# A nanobody against the CdiI immunity protein domain from Arthrobacter

The target is the CdiI immunity protein domain-containing protein from Arthrobacter.

Target sequence: MQFETAYTAMTTSFLTLREVHLHYLNSGGSFDELEVDAYLHGLAPLPREERNCLAQALNELLDDLLAAGLPACAARATYSGSFPADGDQGVGRVDATVAGGTVLG

Starting nanobody, numbered sequentially along the chain: QVQLQESGGGLVQAGGSLRLSCAASGTTFIFDAMGWYRQAPGKERELVAGIRDDGGTIYADSVKSRFTISRDNAKNTVYLQMNSLKPEDTAVYYCAAFDFDDPDLSYWGQGTQVTVSS

Structure prediction before any mutation:
Amino acid sequence: MQFETAYTAMTTSFLTLREVHLHYLNSGGSFDELEVDAYLHGLAPLPREERNCLAQALNELLDDLLAAGLPACAARATYSGSFPADGDQGVGRVDATVAGGTVLG
Amino acid sequence: QVQLQESGGGLVQAGGSLRLSCAASGTTFIFDAMGWYRQAPGKERELVAGIRDDGGTIYADSVKSRFTISRDNAKNTVYLQMNSLKPEDTAVYYCAAFDFDDPDLSYWGQGTQVTVSS
């Protein structure tokens, strides 16, 4: 599940919900801390664009930790997507083409 | 076709209690999560409480200790016990259900009005 990879990235890297939510907002996220918390715990969904925004924010925070020489989760938060899902291995991102793909057809 | 139907809303005095129910029909499976949202006039819809199929819960800070979410998987029904109601709790309350195997799809009821008079 996409939310599980995000939760694992946050908790294994010792990031707080507050830190993650702030960066998510700065990256264009629009949901409050409660709804992000609910999503990370499998209690409520977020729209696909918001889930991917949160995943991106997490992966950028992982990159910041690694650049500072601090412990960070080895696995990345994953993405869901229906576009050309292959090959989006951009800097600091995990390609989520297999995980969370939602376009049927 | 999956349908969610809320009931139990109404007019109540401040300090009173209500119990909302939401029954899911048109399916036999157990949703991964169900929840209650509310929307007051002119405001955005907000999460009030959520519950997973394994019983894990979350609450908005504004309703903690006053509201209790529960579910009955045999009846495919979620409940919201609302105690110590305040005028600020006045809103339309919506039931929602989620299946994380299809996370872009969510199911919503049509809402039930809760009005708390001061």

Every structure and every binding outcome described here is computed; none is measured.

## The CDR3 loop

The first variant carries three changes: methionine in place of Tyr59 in CDR2, and aspartate in place of Phe100 and leucine in place of Pro103, both in CDR3. It comes out far behind the starting nanobody, its parent sequence, in the prediction. In the parent, Phe100 lies against the target's Met1, Phe3, Gly42, Ala44 and Pro45, Pro103 rests on the target's Arg51, and Tyr59 only grazes Leu34. The variant has no reliably modelled pose. Aspartate's charge probably suits that largely nonpolar patch poorly, but the three changes cannot be separated.

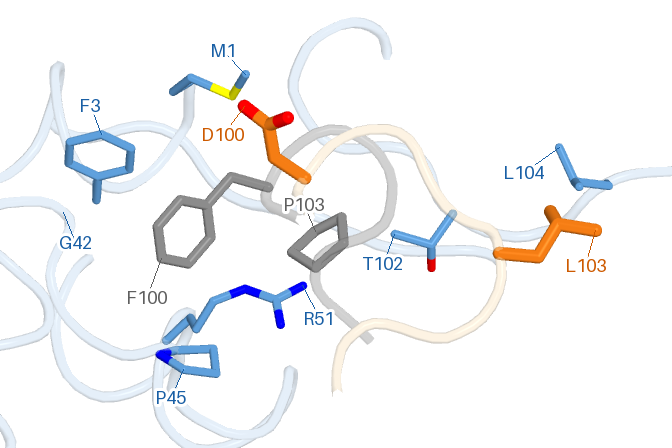
Aspartate in place of Phe100 and leucine in place of Pro103, with old side chains in gray, new ones in orange and target residues including Met1, Phe3, Pro45 and Arg51 in blue. Here and below, any dashes link polar atoms that lie close in one sampled model; the description keeps to bonds found in a majority of the models.

The next variant has leucine in place of Phe100 and glycine in place of Asp104, again in CDR3. The prediction puts it far behind the parent sequence, which is unchanged. Asp104 normally sits against the target's Arg48 and forms a salt bridge with Arg51. Glycine has no side chain to carry that charge, which may explain part of the loss; leucine's share is unknown, since the model gives no dependable placement.

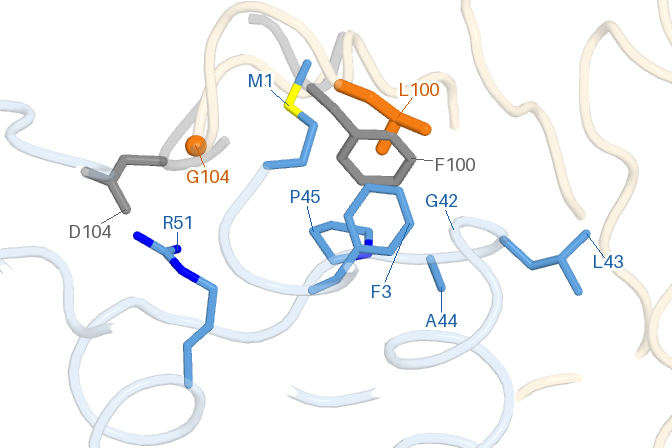
Leucine in place of Phe100 and glycine in place of Asp104, near the target's Met1, Phe3, Gly42, Pro45 and Arg51.

A single change follows: arginine in place of Pro103. This variant also comes out far behind in the prediction, and the parent sequence stands. Proline's contact is with the target's Arg51, so arginine would bring one positive charge toward another. Repulsion is a plausible contributor, though without a trustworthy pose the contacts cannot confirm it.

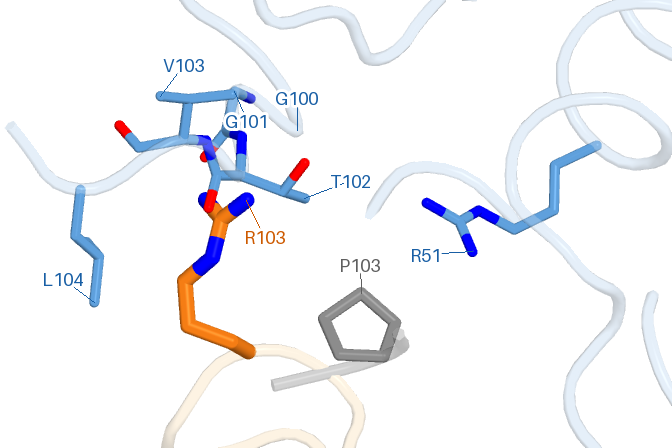
Arginine in place of Pro103, near the target's Arg51 and the stretch from Gly100 to Leu104.

## CDR2 beside the target's Leu43

Here glutamine takes the place of Gly50 and isoleucine the place of Thr57, both in CDR2. The variant is predicted to fall far behind the parent sequence, which is kept. Both original residues make only slight contact with the target's Leu43. The new side chains are larger, so crowding is possible, but the model settles on no clear arrangement and the contacts do not explain the size of the drop.

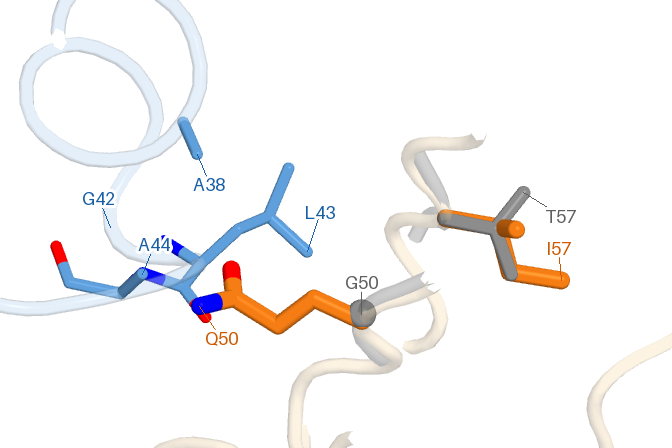
Glutamine in place of Gly50 and isoleucine in place of Thr57, near the target's Ala38, Gly42, Leu43 and Ala44.

The next variant combines tyrosine in place of Ile51 in CDR2 with valine in place of Phe100 and alanine in place of Pro103 in CDR3. It lands far behind the parent sequence in the prediction. Ile51 has only a light touch on the target's Leu43, whereas Phe100 covers Met1, Phe3, Gly42, Ala44 and Pro45. Valine is much smaller than phenylalanine and probably fills that patch less well. No firm pose emerges, and the changes are not isolated from one another.

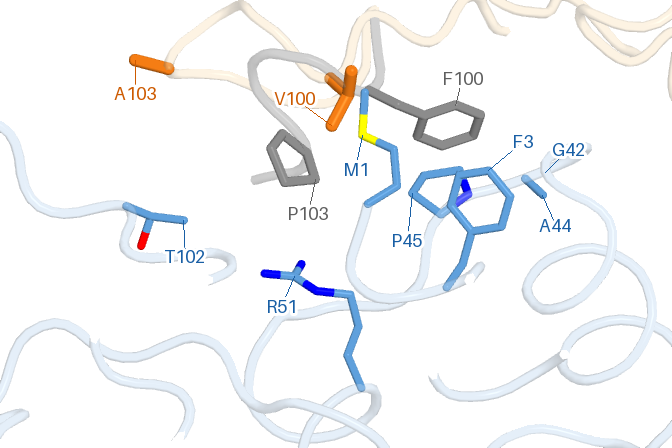
Valine in place of Phe100 and alanine in place of Pro103, near the target's Met1, Phe3, Pro45 and Arg51.

Arginine in place of Gly56 in CDR2 comes together with serine in place of Asp104 in CDR3. This variant, too, is far behind in the prediction, and the parent sequence carries on. Gly56 meets the target's Leu43 only at its edge; Asp104 has the salt bridge with Arg51 and the contact with Arg48. Serine is polar but uncharged, so it cannot replace that salt bridge. This may contribute, alongside whatever the new arginine does in a pose the model cannot fix.

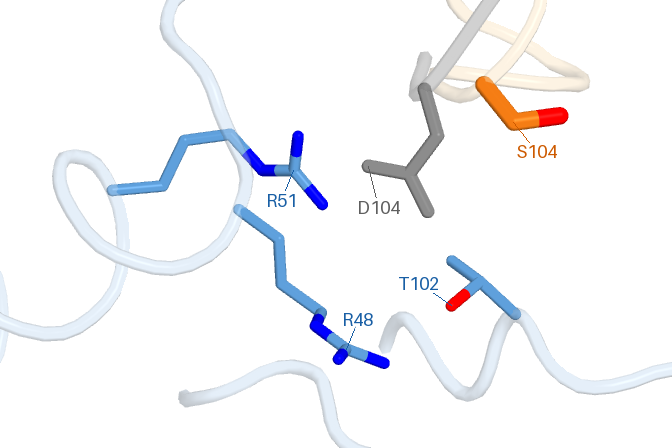
Serine in place of Asp104, near the target's Arg48, Arg51 and Thr102.

## The aromatic side chains of CDR3

Tyrosine in place of Phe98 is the only change in the next variant. It comes out level with the parent sequence in the prediction, so it is not carried forward. Phe98 lies against the target's Ala44 and Pro45, and Tyr98 does the same. The two side chains share an aromatic ring of similar size, which probably accounts for the small difference.

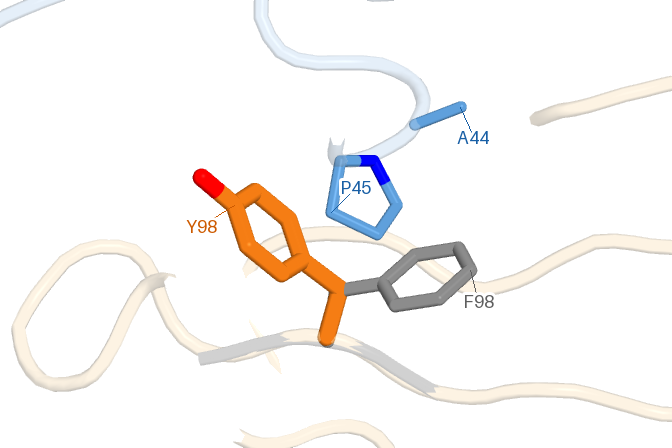
Tyrosine in place of Phe98, near the target's Ala44 and Pro45.

Two positions along the loop, tyrosine stands in place of Phe100. This variant comes out ahead in the prediction and becomes the parent sequence. Tyr100 keeps its contact with the target's Met1, Phe3 and Gly42 but gives up Ala44 and Pro45. In exchange, its side chain forms a hydrogen bond to the backbone of Gly42, and the binder's Phe98 now also meets Leu43. The likely benefit is a ring that still covers the nonpolar patch while its hydroxyl gains a polar partner.

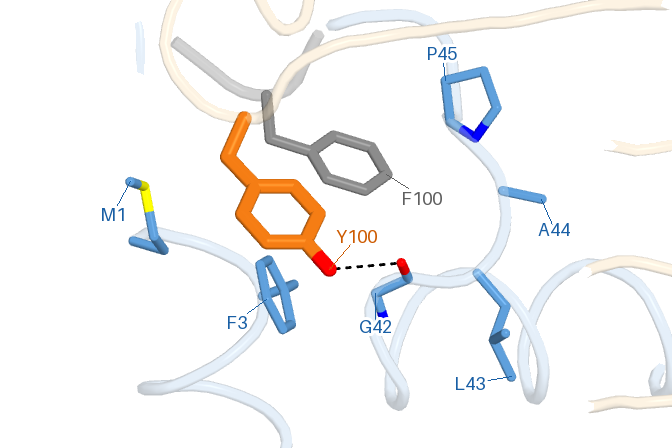
Tyrosine in place of Phe100, near the target's Met1, Phe3, Gly42 and Leu43.

On this new background, tyrosine in place of Phe98 returns, joined by isoleucine in place of Leu105, also in CDR3. The variant is predicted to come out ahead, and both changes are carried forward. Tyr98 keeps Ala44 and Pro45 of the target but loses Leu43; position 105 has no lasting target contact before or after. The contacts therefore do not explain the gain, and neither change can be credited alone.

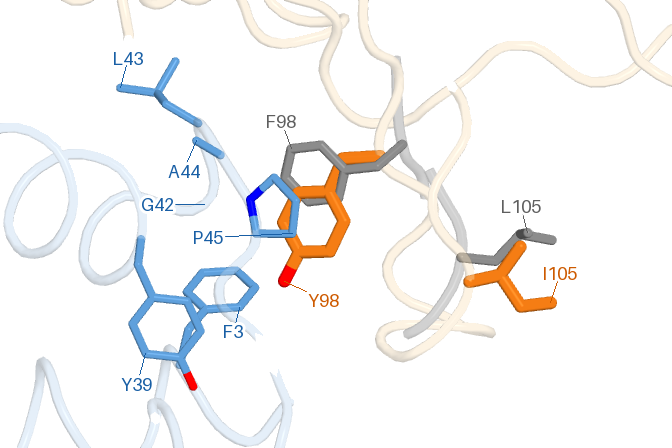
Tyrosine in place of Phe98 and isoleucine in place of Leu105, near the target's Leu43, Ala44 and Pro45.

Next come histidine in place of Tyr59 in CDR2 and isoleucine in place of Tyr100 in CDR3. Prediction places this variant far behind the parent sequence. His59 grazes the target's Leu34 just as Tyr59 does. Ile100 still reaches Met1, Phe3 and Gly42, but the side-chain hydrogen bond to Gly42 is gone, as is Asp104's contact with Arg48. Tyr98 gains hydrogen bonds to the backbones of Gly42 and Ala44 and touches Leu43, which evidently does not compensate. Isoleucine's lack of a hydroxyl and an aromatic ring is a likely factor, though the paired change leaves doubt.

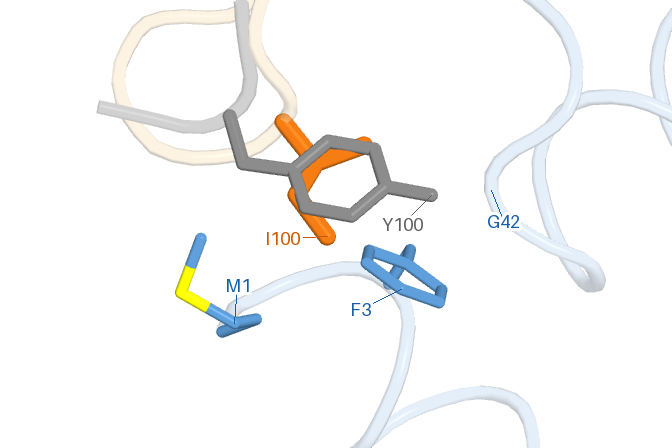
Isoleucine in place of Tyr100, near the target's Met1, Phe3 and Gly42.

Another variant has leucine in place of Ile51 and arginine in place of Tyr59, both in CDR2, plus glutamate in place of Tyr98 in CDR3. It comes out far behind in the prediction, leaving the parent sequence as it was. Ile51 and Tyr59 have only marginal contacts, with the target's Leu43 and Leu34, while Tyr98 sits on Ala44 and Pro45. A negative charge is probably a poor match for those nonpolar side chains. The pose is unresolved, however, and the other changes may matter too.

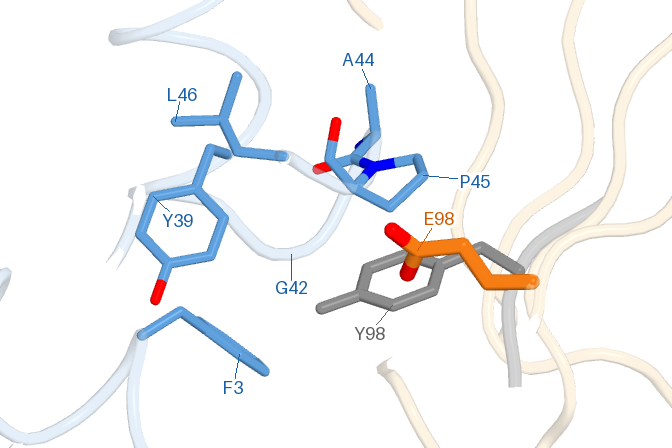
Glutamate in place of Tyr98, near the target's Phe3, Ala44, Pro45 and Leu46.

## CDR3 at the target's Arg48 and Arg51

Valine in place of Pro103 is tested alone, and the variant falls far behind the parent sequence in the prediction. Pro103 now both rests on the target's Arg51 and hydrogen-bonds to it through the binder's backbone. Val103 merely brushes Pro45 and Arg51, the binder shifts, and Asp104 loses its contact with Arg48. Valine is nonpolar, like proline, so polarity alone is unlikely to explain the result.

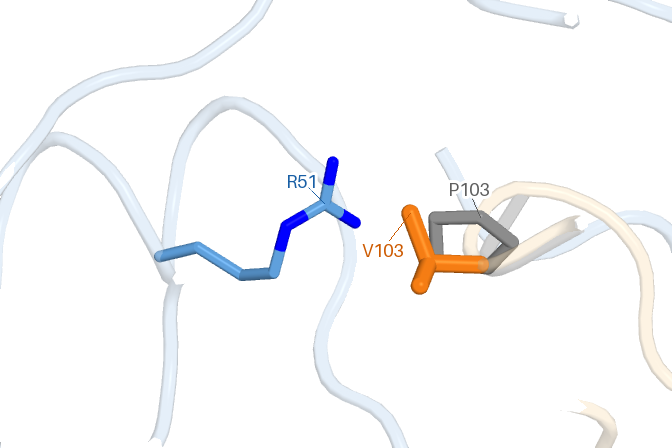
Valine in place of Pro103, near the target's Arg51.

Next door, tryptophan in place of Asp104 is also a lone change. Its predicted outcome is far behind, and the parent sequence remains. Asp104's salt bridge with the target's Arg51 and its contact with Arg48 give way to a faint touch of Trp104 on Arg51; the pose moves, and Pro103 no longer lies against Arg51. The loss of the negative charge is the likeliest reason.

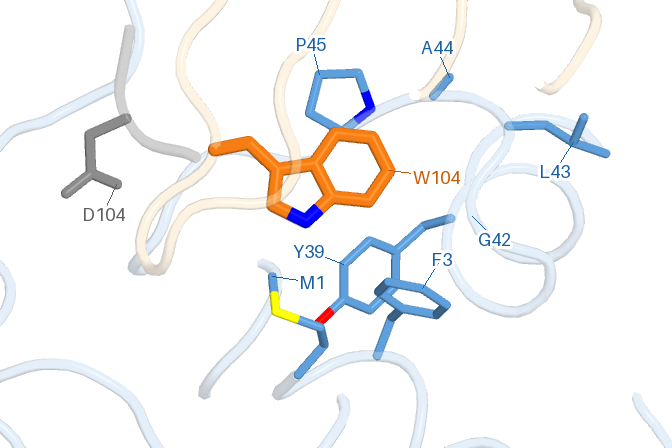
Tryptophan in place of Asp104, with the target's Met1, Phe3, Leu43, Ala44 and Pro45 drawn.

Threonine in place of Tyr98 is then paired with glycine in place of Asp104. The variant comes out far behind the parent sequence in the prediction. Tyr98 covers the target's Ala44 and Pro45, and Asp104 holds Arg51 while touching Arg48. Threonine is smaller and glycine uncharged, so both contacts probably weaken, but no secure pose shows which matters more.

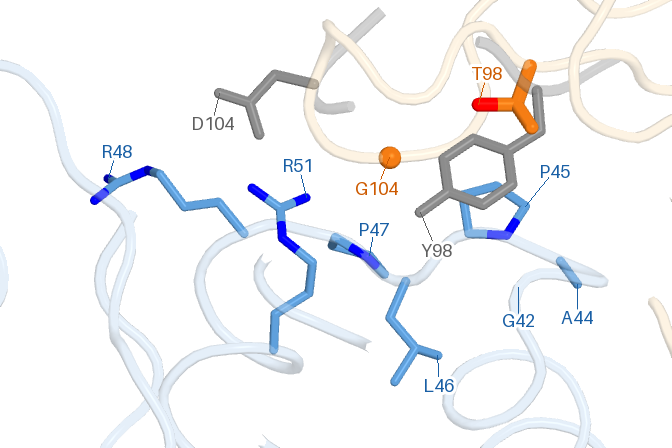
Threonine in place of Tyr98 and glycine in place of Asp104, near the target's Ala44, Pro45, Arg48 and Arg51.

A further variant has arginine in place of Tyr59 in CDR2 and proline in place of Asp104 in CDR3. It is far behind in the prediction and is not kept. Arg59 has no lasting target contact. Pro104 moves onto the target's Pro45 and Pro47, giving up the salt bridge with Arg51. In the shifted pose, Tyr100 gains Ala44 and Pro45 but loses Phe3 and its hydrogen bond to Gly42, and Pro103 loses its backbone hydrogen bond to Arg51. The missing charge at position 104 probably contributes.

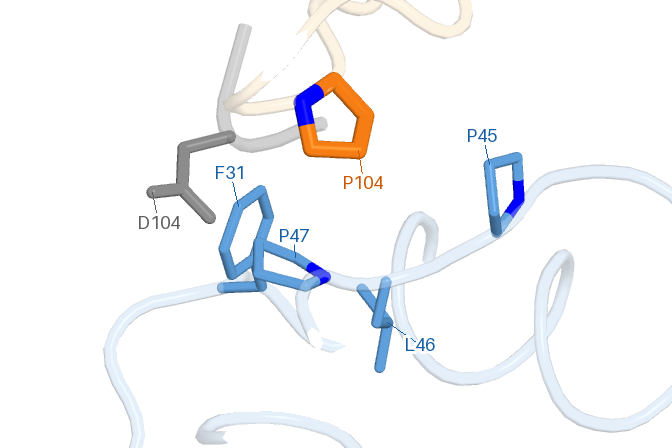
Proline in place of Asp104, near the target's Phe31, Pro45, Leu46 and Pro47.

Three CDR3 changes then come together: glutamate in place of Asp102, glutamate in place of Asp104 and glutamine in place of Ser106. This variant is on a par with the parent sequence in the prediction, so the parent is retained. Despite a shifted pose, Glu104 keeps the salt bridge with the target's Arg51, trading Arg48 for Ala96. Gln106 newly meets Pro45, while position 102 lacks steady contact throughout. Retaining the negative charge at 104 may be what preserves the predicted binding.

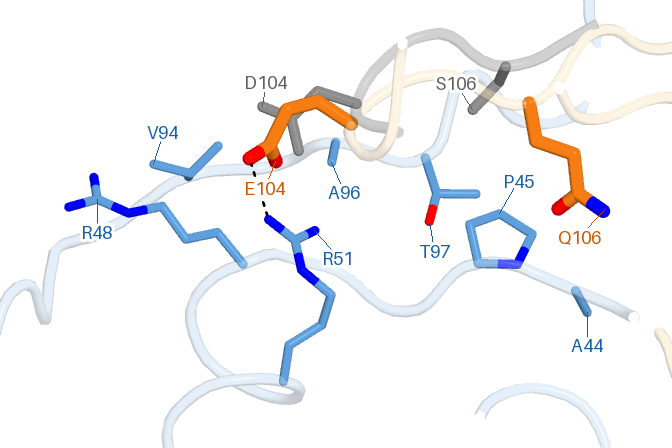
Glutamate in place of Asp104 and glutamine in place of Ser106, near the target's Pro45, Arg48, Arg51 and Ala96.

Aspartate in place of Pro103 is another single change, and it comes out far behind the parent sequence in the prediction. Asp103 forms a salt bridge with the target's Arg51, but Pro103's backbone hydrogen bond is lost, the pose shifts, and Asp104 leaves Arg48. An added attractive charge evidently does not make up for the missing proline, perhaps because proline's rigid ring helps hold the loop.

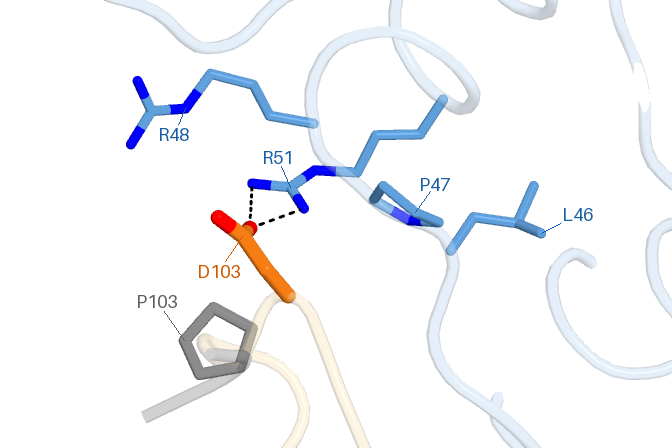
Aspartate in place of Pro103, near the target's Leu46, Pro47, Arg48 and Arg51.

## CDR3 at the target's Pro45

Phenylalanine in place of Tyr59 in CDR2 accompanies lysine in place of Tyr98 in CDR3. The prediction has this variant far behind, with the parent sequence unchanged. Tyr59 only skims the target's Leu34, while Tyr98 lies on Ala44 and Pro45. Lysine's positive charge probably suits that nonpolar spot badly, but the pose is uncertain and the two changes are not separated.

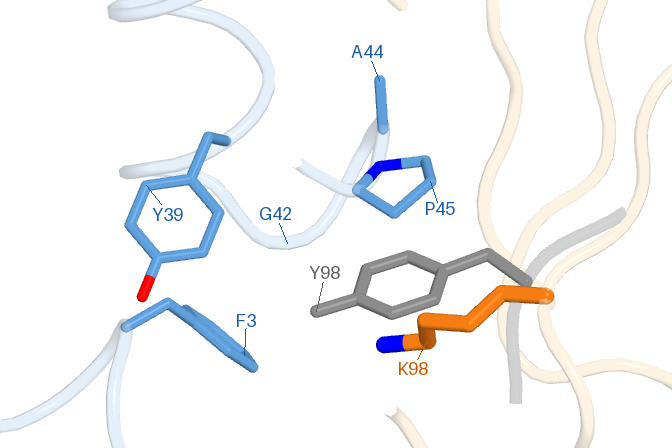
Lysine in place of Tyr98, near the target's Phe3, Gly42, Ala44 and Pro45.

The following variant has isoleucine in place of Gly56 in CDR2, with leucine in place of Tyr98 and threonine in place of Ser106 in CDR3. It comes out ahead in the prediction, and all three changes are carried forward. Ile56 makes the same slight contact with the target's Leu43 as glycine did. Leu98 keeps Pro45 but drops Ala44, and Thr106 gains a contact with Pro45 that Ser106 lacked. More nonpolar surface near Pro45 may help, although the pose shifts and no single change can take the credit.

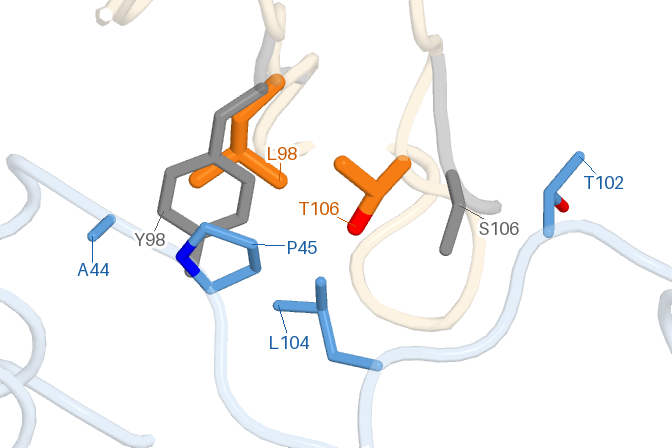
Leucine in place of Tyr98 and threonine in place of Ser106, near the target's Ala44, Pro45, Thr102 and Leu104.

This last variant is the overall best, and it is predicted to be far ahead of the starting nanobody. It carries Ile56, Leu98, Tyr100, Ile105 and Thr106.

Final sequence: QVQLQESGGGLVQAGGSLRLSCAASGTTFIFDAMGWYRQAPGKERELVAGIRDDGITIYADSVKSRFTISRDNAKNTVYLQMNSLKPEDTAVYYCAALDYDDPDITYWGQGTQVTVSS

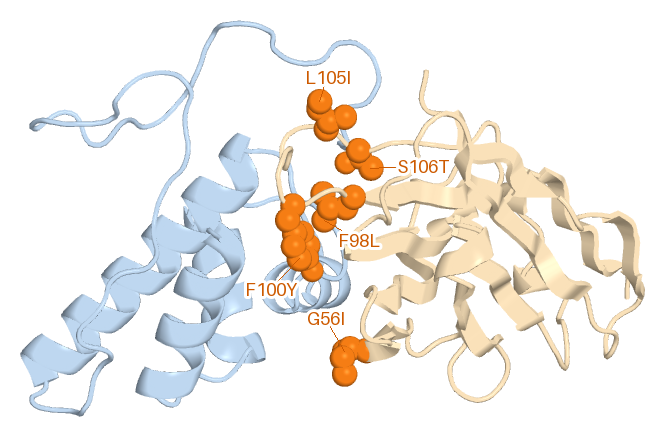
The whole final complex, with the target in pale blue, the binder in pale orange and the side chains that differ from the start as orange spheres.

## What this target wants from a binder

The predictions favor tyrosine at position 100, where its ring covers the target's Met1 and Phe3 and its hydroxyl reaches the backbone of Gly42. Aspartate, leucine, valine and isoleucine there all fall far behind, though always alongside other changes.

Pro103 is best left alone: arginine, valine and aspartate each fail in the prediction as single changes. Position 104 needs a negative charge facing Arg51 and Arg48. Tryptophan fails there by itself, glycine, serine and proline fail in combinations, and glutamate holds level in one.

Position 98 favors a sizeable, uncharged side chain against Pro45. Phenylalanine, tyrosine and leucine all appear in favored designs, while glutamate, lysine and threonine appear only in variants that fall behind, never alone. Threonine at 106 may add to this contact.

In the final model, Ala33, Leu47, Arg52 and Ile58 also hold the interface, around the target's Leu34 and Leu43 and the backbone of His41. None of them is varied, so their importance is inferred from contacts alone. Changes at 50, 51, 57 and 59 occur only in combinations that fall behind, which advises caution there without proving that any one of them does harm.